# Side-chain requirements of an antibody Fv against a Papyrusvirus minor tail protein

The target sequence, from the Papyrusvirus minor tail protein: MPKRRVTTAKQRAASKRNLEKARKAKRKGMPEGKMVTRYRHLPEAYGKDVDKTGVFRPNGSNKIHLTNKAKGSLARMLVVGDAATFAVRVNRHKLRKDPTPLSDKGEKWSWVRPKDLAGVKIRRAR

The starting Fv: VH: QVQLVQSGAEVKKPGASVKVSCKASGYTFDFANDNWVRQAPGQGLEWMGEIDPDGDEKYYDEKFQGRVTMTRDTSISTAYMELSRLRSDDTAVYYCARYITIADIVTYYWGQGTTVTVSS VL: DIQMTQSPSFLSASVGDRVTITCRASQSVYNELAWYQQKPEKAPKRLIYKASILDSGVPSRFSGSGSGTEFTLTISSLQPEDFATYYCQQLFNQPITFGQGTKLEIK

The predicted pose of the binder on its target:
Amino acid sequence: MPKRRVTTAKQRAASKRNLEKARKAKRKGMPEGKMVTRYRHLPEAYGKDVDKTGVFRPNGSNKIHLTNKAKGSLARMLVVGDAATFAVRVNRHKLRKDPTPLSDKGEKWSWVRPKDLAGVKIRRAR
Amino acid sequence: QVQLVQSGAEVKKPGASVKVSCKASGYTFDFANDNWVRQAPGQGLEWMGEIDPDGDEKYYDEKFQGRVTMTRDTSISTAYMELSRLRSDDTAVYYCARYITIADIVTYYWGQGTTVTVSS
Amino acid sequence: DIQMTQSPSFLSASVGDRVTITCRASQSVYNELAWYQQKPEKAPKRLIYKASILDSGVPSRFSGSGSGTEFTLTISSLQPEDFATYYCQQLFNQPITFGQGTKLEIK
Repeated sequence: MPKRRVTTAKQRAASKRNLEKARKAKRKGMPEGKMVTRYRHLPEAYGKDVDKTGVFRPNGSNKIHLTNKAKGSLARMLVVGDAATFAVRVNRHKLRKDPTPLSDKGEKWSWVRPKDLAGVKIRRAR
Repeated sequence: QVQLVQSGAEVKKPGASVKVSCKASGYTFDFANDNWVRQAPGQGLEWMGEIDPDGDEKYYDEKFQGRVTMTRDTSISTAYMELSRLRSDDTAVYYCARYITIADIVTYYWGQGTTVTVSS
Repeated sequence: DIQMTQSPSFLSASVGDRVTITCRASQSVYNELAWYQQKPEKAPKRLIYKASILDSGVPSRFSGSGSGTEFTLTISSLQPEDFATYYCQQLFNQPITFGQGTKLEIK
């Protein structure tokens, strides 16, 4: 049974204030270039699921891997048959870097958790 | 070269606990998921759970919830699986298996296995 | 839970034979499927991941195909060292589950 955490009203209020302060500071000091486009390449059947649900499903390690390449990605080796390519705009500070020992020059890999994409629009890229 | 070396065989009585260690060498410990898989004599492979290096999140199979604890000590590149309230049907070879997902490419490493025998 | 069912459970074949092992998932796992080889008293060795991609160092006589709910492992020309038990594994959803195994014996 998972352990349940219970917070007091005072703790919840403090958390909301801290979050609002962070959001305000982020908006003021955040240049537009902090949002980056990243891509995910999936089998077409999986892509149809994304079309319907609007979310990526994480892998068995609870990670969603994203590349900076819309085309020519190493990820094409991972897809049998037709691929569906999706794009997301994500704050680059949420991206955790992959150690990528065999990456193509210019291809950068990162991962996020499902929660990091909450409310983010996922669209097919062409 | 990545190697996963597990602790030695254990003989336990019912009701006891066992803690199996799995030490990694030759590759970075910090971004691989440590999985634990067991295999009873003559049986197939049974996934027990994993610990994720991001925040040390743990995912246990329902069958083992409440009896299993998975931990890791990054300072010595070692993962641990502890199983409590042992029963005779917990007799098995216990494997650590580390898979590393880089650029959505999965690379697998297995420990040599640790035989745990539970008998009265 | 996603149940993985292998067929056959037992297979006897000669060196040089083409052998095929199938794995069926109780619900779609897309391409999140791996194949393992396990020899007696040894840890499992992954052969194939993402349904069809050969792991590094795995002989080209091994191949995998399929997606969704039905998957196939093929050995195009059986060698003496291929005597082993073979497992499929889904990596789509927790709990991670394995097929019951296919024991391949060389005649």

The site combines helical residues such as A45, Y46 and L78, strand residues including R40, H65 and W109, and loops around R57–K63 and R96–P101. Binder residues carry the prefix VH or VL and are numbered sequentially along each chain; unprefixed residues belong to the target. All structures and outcomes are predictions, untested by experiment. Each variant is built on and compared with the working design, the best so far.

## The VH loops facing P99, W109 and R113

VH F31V shrinks a CDR-H1 side chain that rests against P99. As a result, predicted affinity is neither appreciably gained nor lost. Valine still reaches P99, suggesting that this contact needs no aromatic ring. The working design keeps phenylalanine.

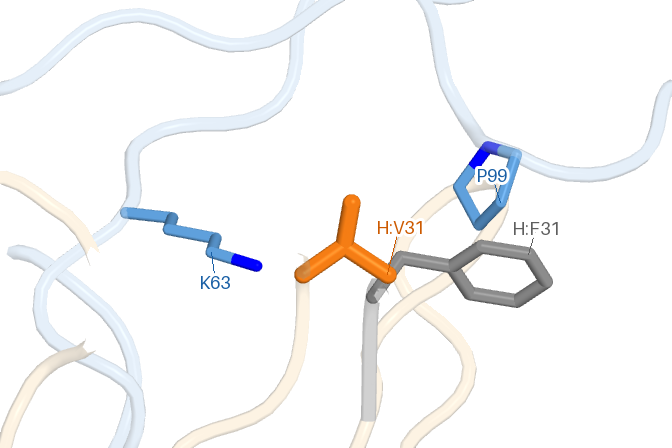
VH F31V beside K63 and P99, with the old side chain gray, the new one orange and target residues blue. The close-ups each come from a single predicted structure, whose polar contacts are dashed; the description keeps to bonds found in a majority of the models.

VH D52E/Y59N lengthens an aspartate salt-bridged to R113 and replaces a tyrosine that grazes N62 and R113. Against the working design, modelled binding is weaker. The variant cannot be placed reliably, so its contacts are unknown, and neither replacement can be blamed alone.

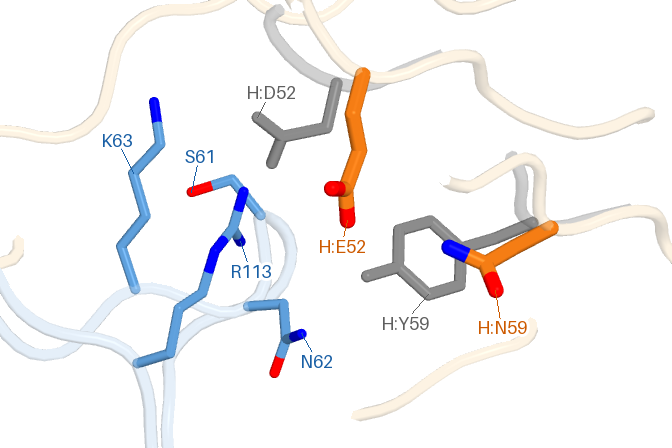
VH D52E/Y59N, overlaid on the earlier pose, near N62, K63 and R113.

VH A103W/D104T alters neighbouring CDR-H3 residues that lie against W109. The alanine's backbone also hydrogen-bonds to D98, and the aspartate forms a salt bridge with R40. Predicted affinity worsens. No dependable pose emerges, and either added bulk or lost charge could be responsible.

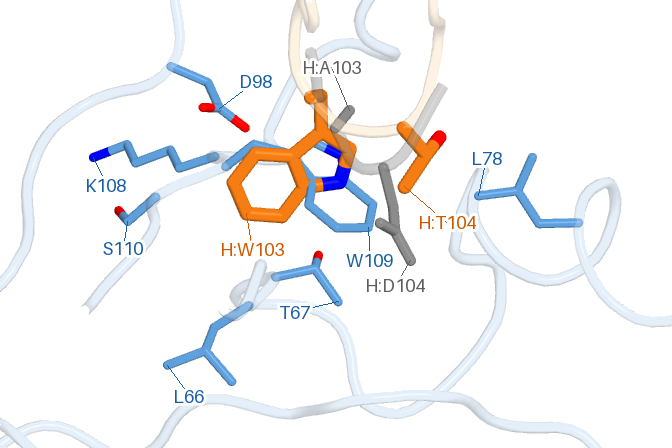
VH A103W/D104T, overlaid on the earlier pose, near L78, D98 and W109.

VH A103H changes only the alanine beside D98 and W109. Under this replacement, the interface is expected to weaken. The geometry is uncertain, but an imidazole ring may need more room than the methyl group leaves it.

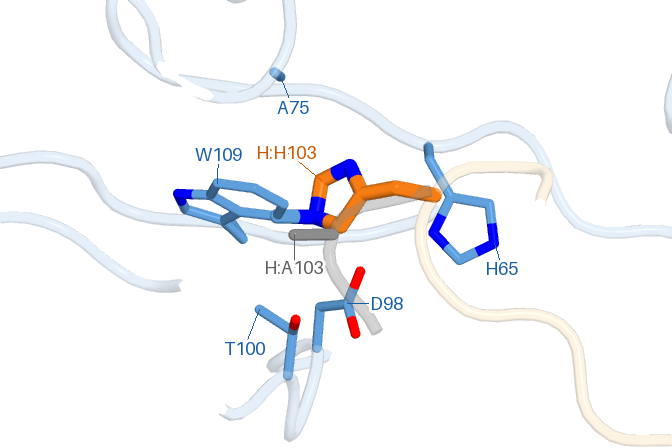
VH A103H among H65, D98 and W109.

## CDR-L1, CDR-L2 and the middle of CDR-H3

VL N31E puts an acid where asparagine lightly brushes P43 and L78. The replacement reduces predicted affinity. With no trustworthy pose, contacts cannot explain the loss, although a carboxylate may be poorly suited to these nonpolar neighbours.

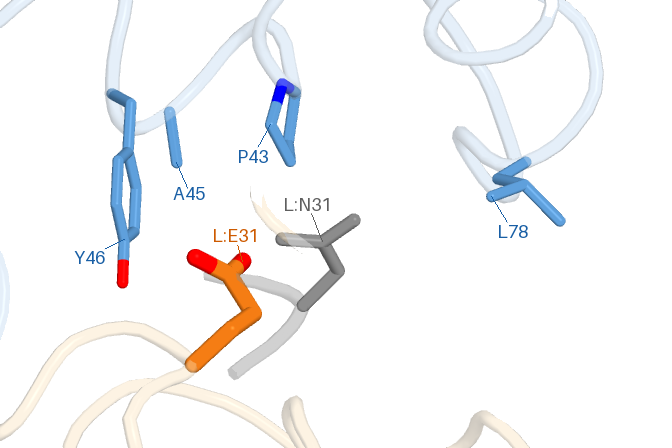
VL N31E near P43, Y46 and L78.

VH A103P/D104G returns to the pair that engages D98, W109 and R40. By the model's reckoning, this variant binds more weakly than the working design. Its placement is unresolved. Proline removes a backbone NH, while glycine removes the charge and loosens the chain, so either could unsettle the loop.

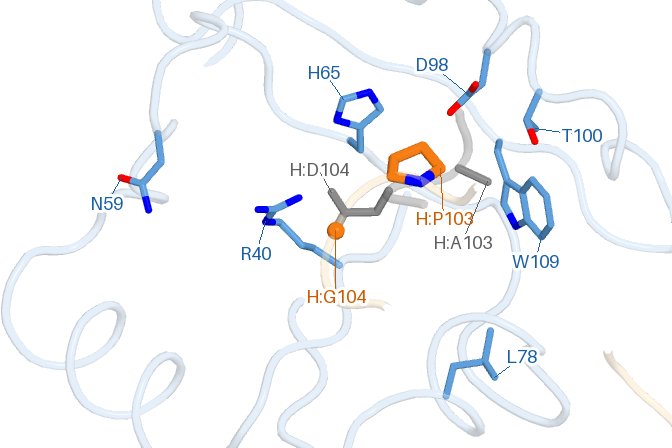
VH A103P/D104G with R40, D98 and W109.

VH A103Y places a phenol ring at the alanine that meets D98 and W109. Computed affinity is lost as a result. No clear binding mode is found, and crowding is a plausible cause, as with histidine.

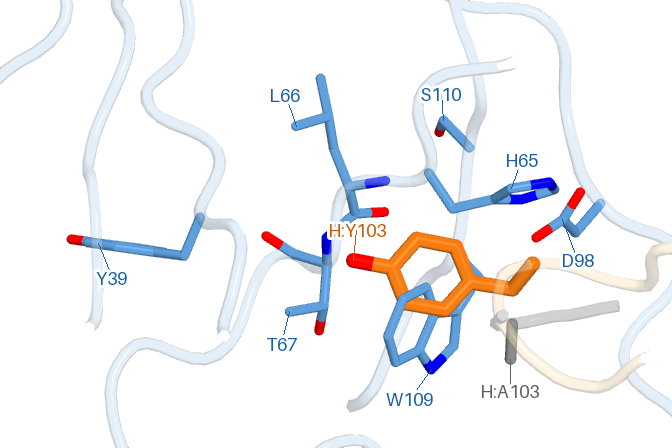
VH A103Y, overlaid on the earlier pose, near H65, D98 and W109.

VH A103V enlarges the same alanine against W109 more modestly. Compared with the working design, it is predicted to be weaker. The pose is again uncertain, but valine, histidine and tyrosine together suggest that this position has little space to spare.

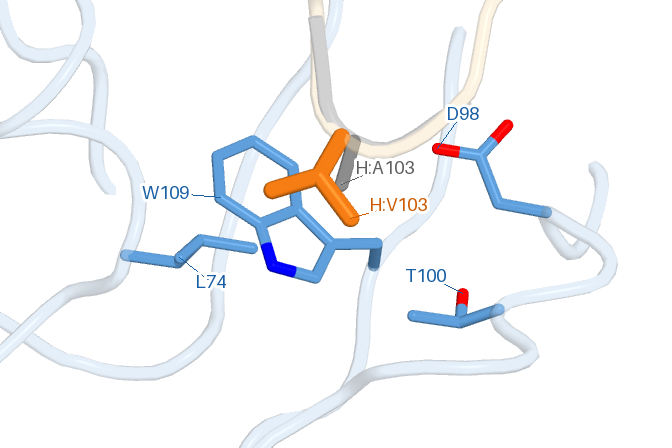
VH A103V, overlaid on the earlier pose, near L74, D98 and W109.

VL Y30I substitutes a branched aliphatic side chain for the ring lying on A45 and Y46. Modelled affinity worsens. New contacts cannot be assigned, but hydrophobicity alone seems insufficient at this helix, which may prefer a broad, flat partner.

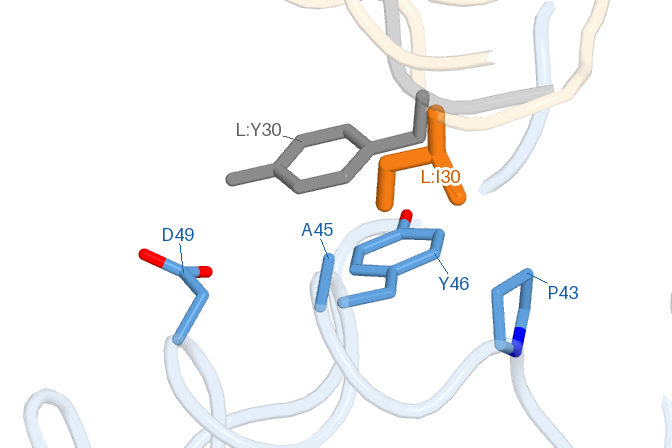
VL Y30I, overlaid on the earlier pose, beside A45, Y46 and D49.

VH D104N converts the acid that pairs with R40 and touches W109 into an amide. The computed interface becomes weaker under this change. Although no reliable structure results, asparagine preserves aspartate's size, which points to the charge as the important feature.

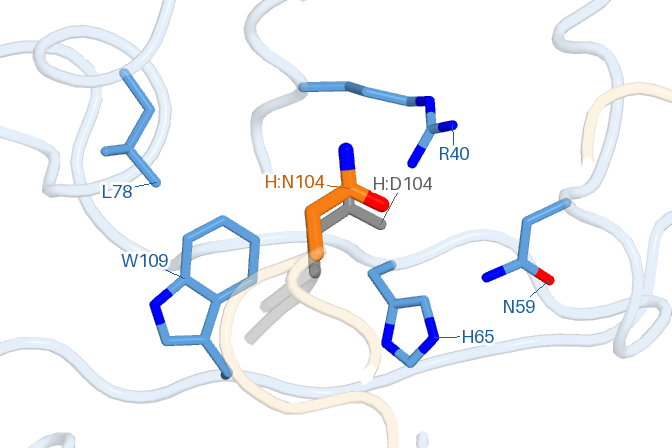
VH D104N with R40, H65 and W109.

VL Y30D/I53L replaces both the tyrosine on A45 and Y46 and the isoleucine against L78. The pair reduces expected affinity and leaves the binding mode undefined. Loss of the ring would fit the VL Y30I result, but the leucine's effect is not separated from it.

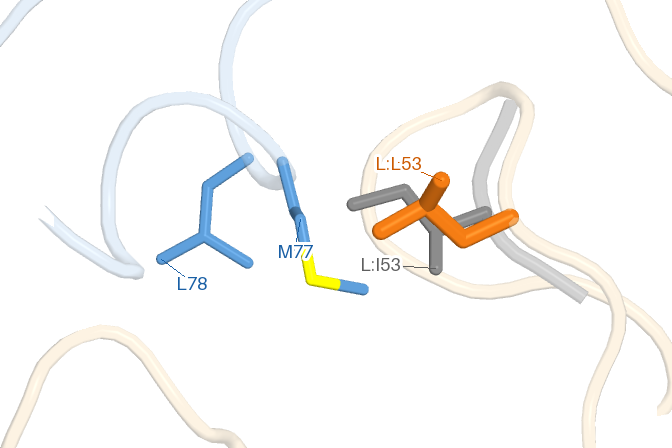
VL I53L, overlaid on the earlier pose, beside M77 and L78.

VH D104G removes the side chain that meets R40 and W109. The model rates this variant a weaker binder than the working design, which is still the starting Fv. It has no settled pose; like asparagine, glycine probably suffers from being unable to form the salt bridge.

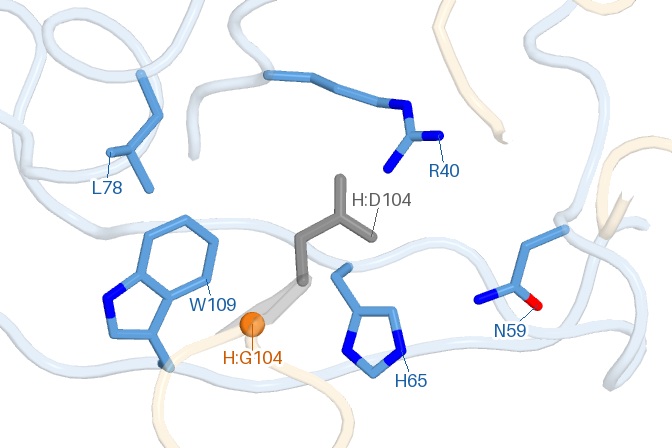
VH D104G with R40, H65 and W109.

## Around the R57–K63 loop

VH Y99A truncates a CDR-H3 tyrosine that hydrogen-bonds to the G60 backbone and leans on S61. As a result, a great deal of predicted affinity is gained, and the replacement enters the working design. Alanine makes no persistent target contact, but the Fv shifts and VL K50 comes to lie against L78. The tyrosine may have been holding the partners in a poorer arrangement, at a cost its hydrogen bond did not repay.

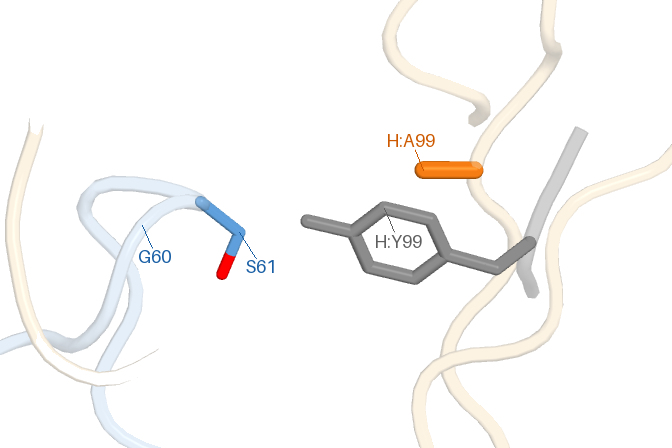
VH Y99A beside G60 and S61.

VL N31V/L91N changes the asparagine now resting on P43 and a leucine whose backbone hydrogen-bonds to that of G60. Relative to the working design, predicted binding is far weaker, with no credible pose. A backbone bond does not itself require leucine, so that side chain may support the shape of CDR-L3, though the valine could equally be at fault.

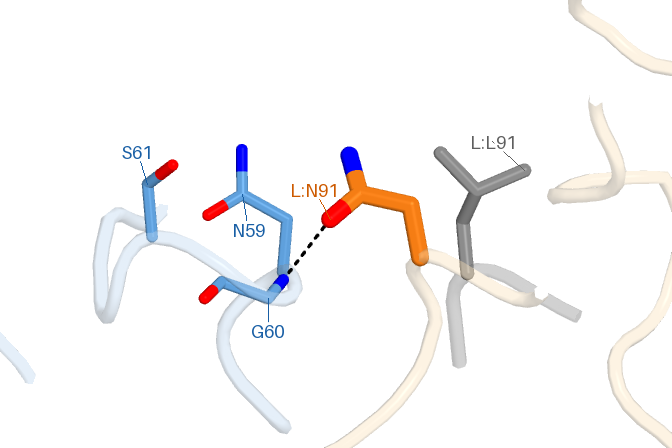
VL L91N beside N59, G60 and S61.

VH Y59S/VL F92S exchanges two aromatic residues for serine. In the working design, the tyrosine presses against and hydrogen-bonds to N62, while the phenylalanine contacts Y46 and R57. Predicted affinity improves, and both replacements are carried forward.

VH S59 has no lasting contact, whereas VL S92 hydrogen-bonds to R57. In the shifted pose, the VL S28 backbone also bonds to R57, VL Y30 reaches D49 and VH I102 meets P101, while VH D104 leaves H65. Smaller side chains may allow a better fit, but neither serine can be credited alone.

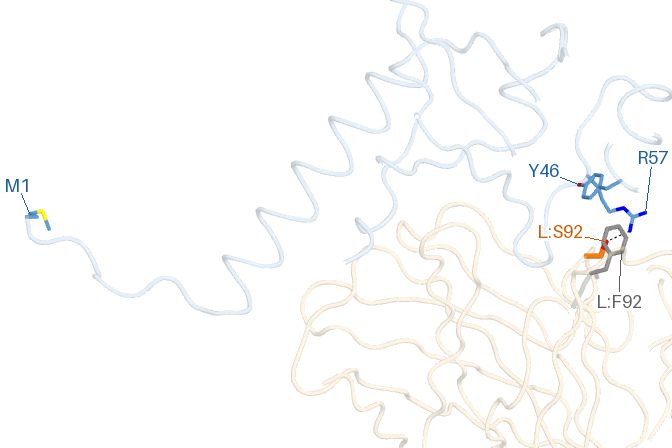
VL F92S with Y46 and R57.

VL S92R puts a long cationic side chain in place of the serine bonded to R57. Under this replacement, the interface is expected to become much weaker, so serine stays. The arginine residue hydrogen-bonds to Y46 and to the backbones of R57, P58 and G60, the last through its own backbone. However, its charge sits near R40 and R57, the pose moves, and the bond from VL S28 to R57 disappears. Repulsion probably outweighs the added hydrogen bonds.

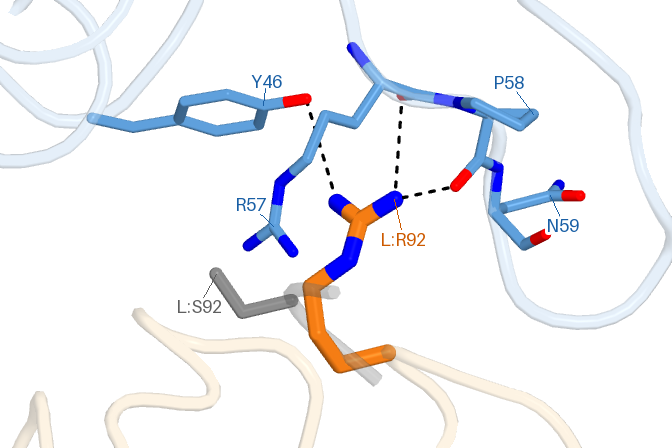
VL S92R among Y46, R57, P58 and N59.

VH V106L extends a CDR-H3 valine that only skims N59. The replacement enhances predicted affinity and is retained. Leucine settles against G60, while VH E50 loses its contact with S61. Because glycine leaves its backbone exposed, the longer side chain plausibly covers a surface that valine cannot reach.

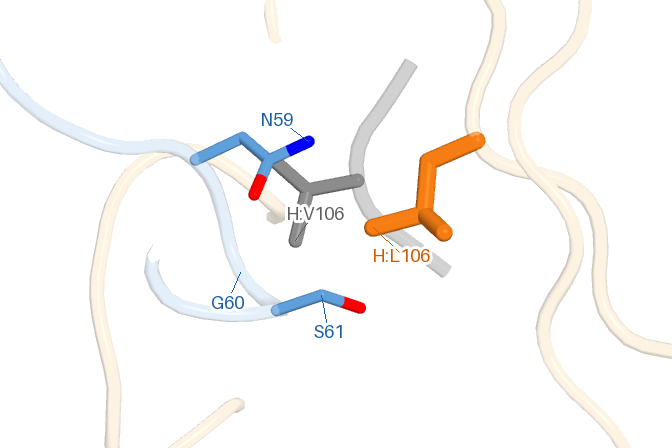
VH V106L beside N59, G60 and S61.

## The interface as a whole

The best design of the series carries VH Y59S/Y99A/V106L and VL F92S, and its predicted binding is far stronger than that of the starting Fv.

Its sequence: VH: QVQLVQSGAEVKKPGASVKVSCKASGYTFDFANDNWVRQAPGQGLEWMGEIDPDGDEKSYDEKFQGRVTMTRDTSISTAYMELSRLRSDDTAVYYCARAITIADILTYYWGQGTTVTVSS VL: DIQMTQSPSFLSASVGDRVTITCRASQSVYNELAWYQQKPEKAPKRLIYKASILDSGVPSRFSGSGSGTEFTLTISSLQPEDFATYYCQQLSNQPITFGQGTKLEIK

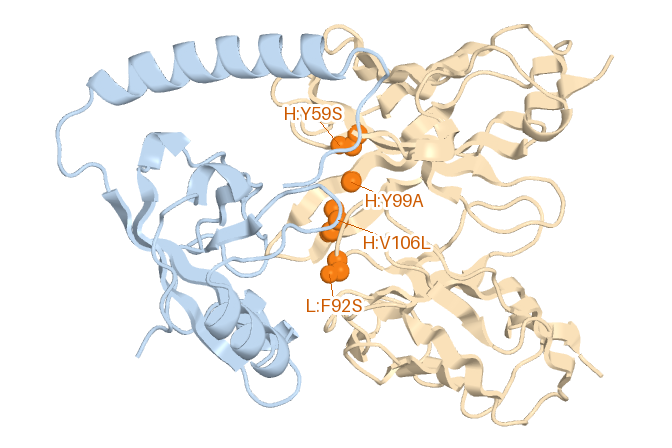
The final complex, with the target pale blue, the binder pale orange and side chains that differ from the start as orange spheres.

The predictions favor acids opposite the target's basic residues. The clearest case is VH D104 at R40; in the final model, VH D52 also pairs with K63 and R113, VH D54 with R96, and VH E57 with R113. They also favor a small VH A103 against L74, P101 and W109, and the aromatic VL Y30 along A45, Y46 and D49. VH I105, VL K50 and VL I53 cover L78, while P99 accepts either phenylalanine or valine at VH 31.

Around the R57–K63 loop, the preferred combination is alanine at VH 99, leucine at VH 106 and serines, tested together, at VH 59 and VL 92, with the VL L91 backbone bonded to G60. The predictions argue against added bulk at VH 103, tyrosine at VH 99, a neutral residue at VH 104, loss of the ring at VL 30, glutamate at VL 31, and a positive charge at VL 92 beside R40 and R57.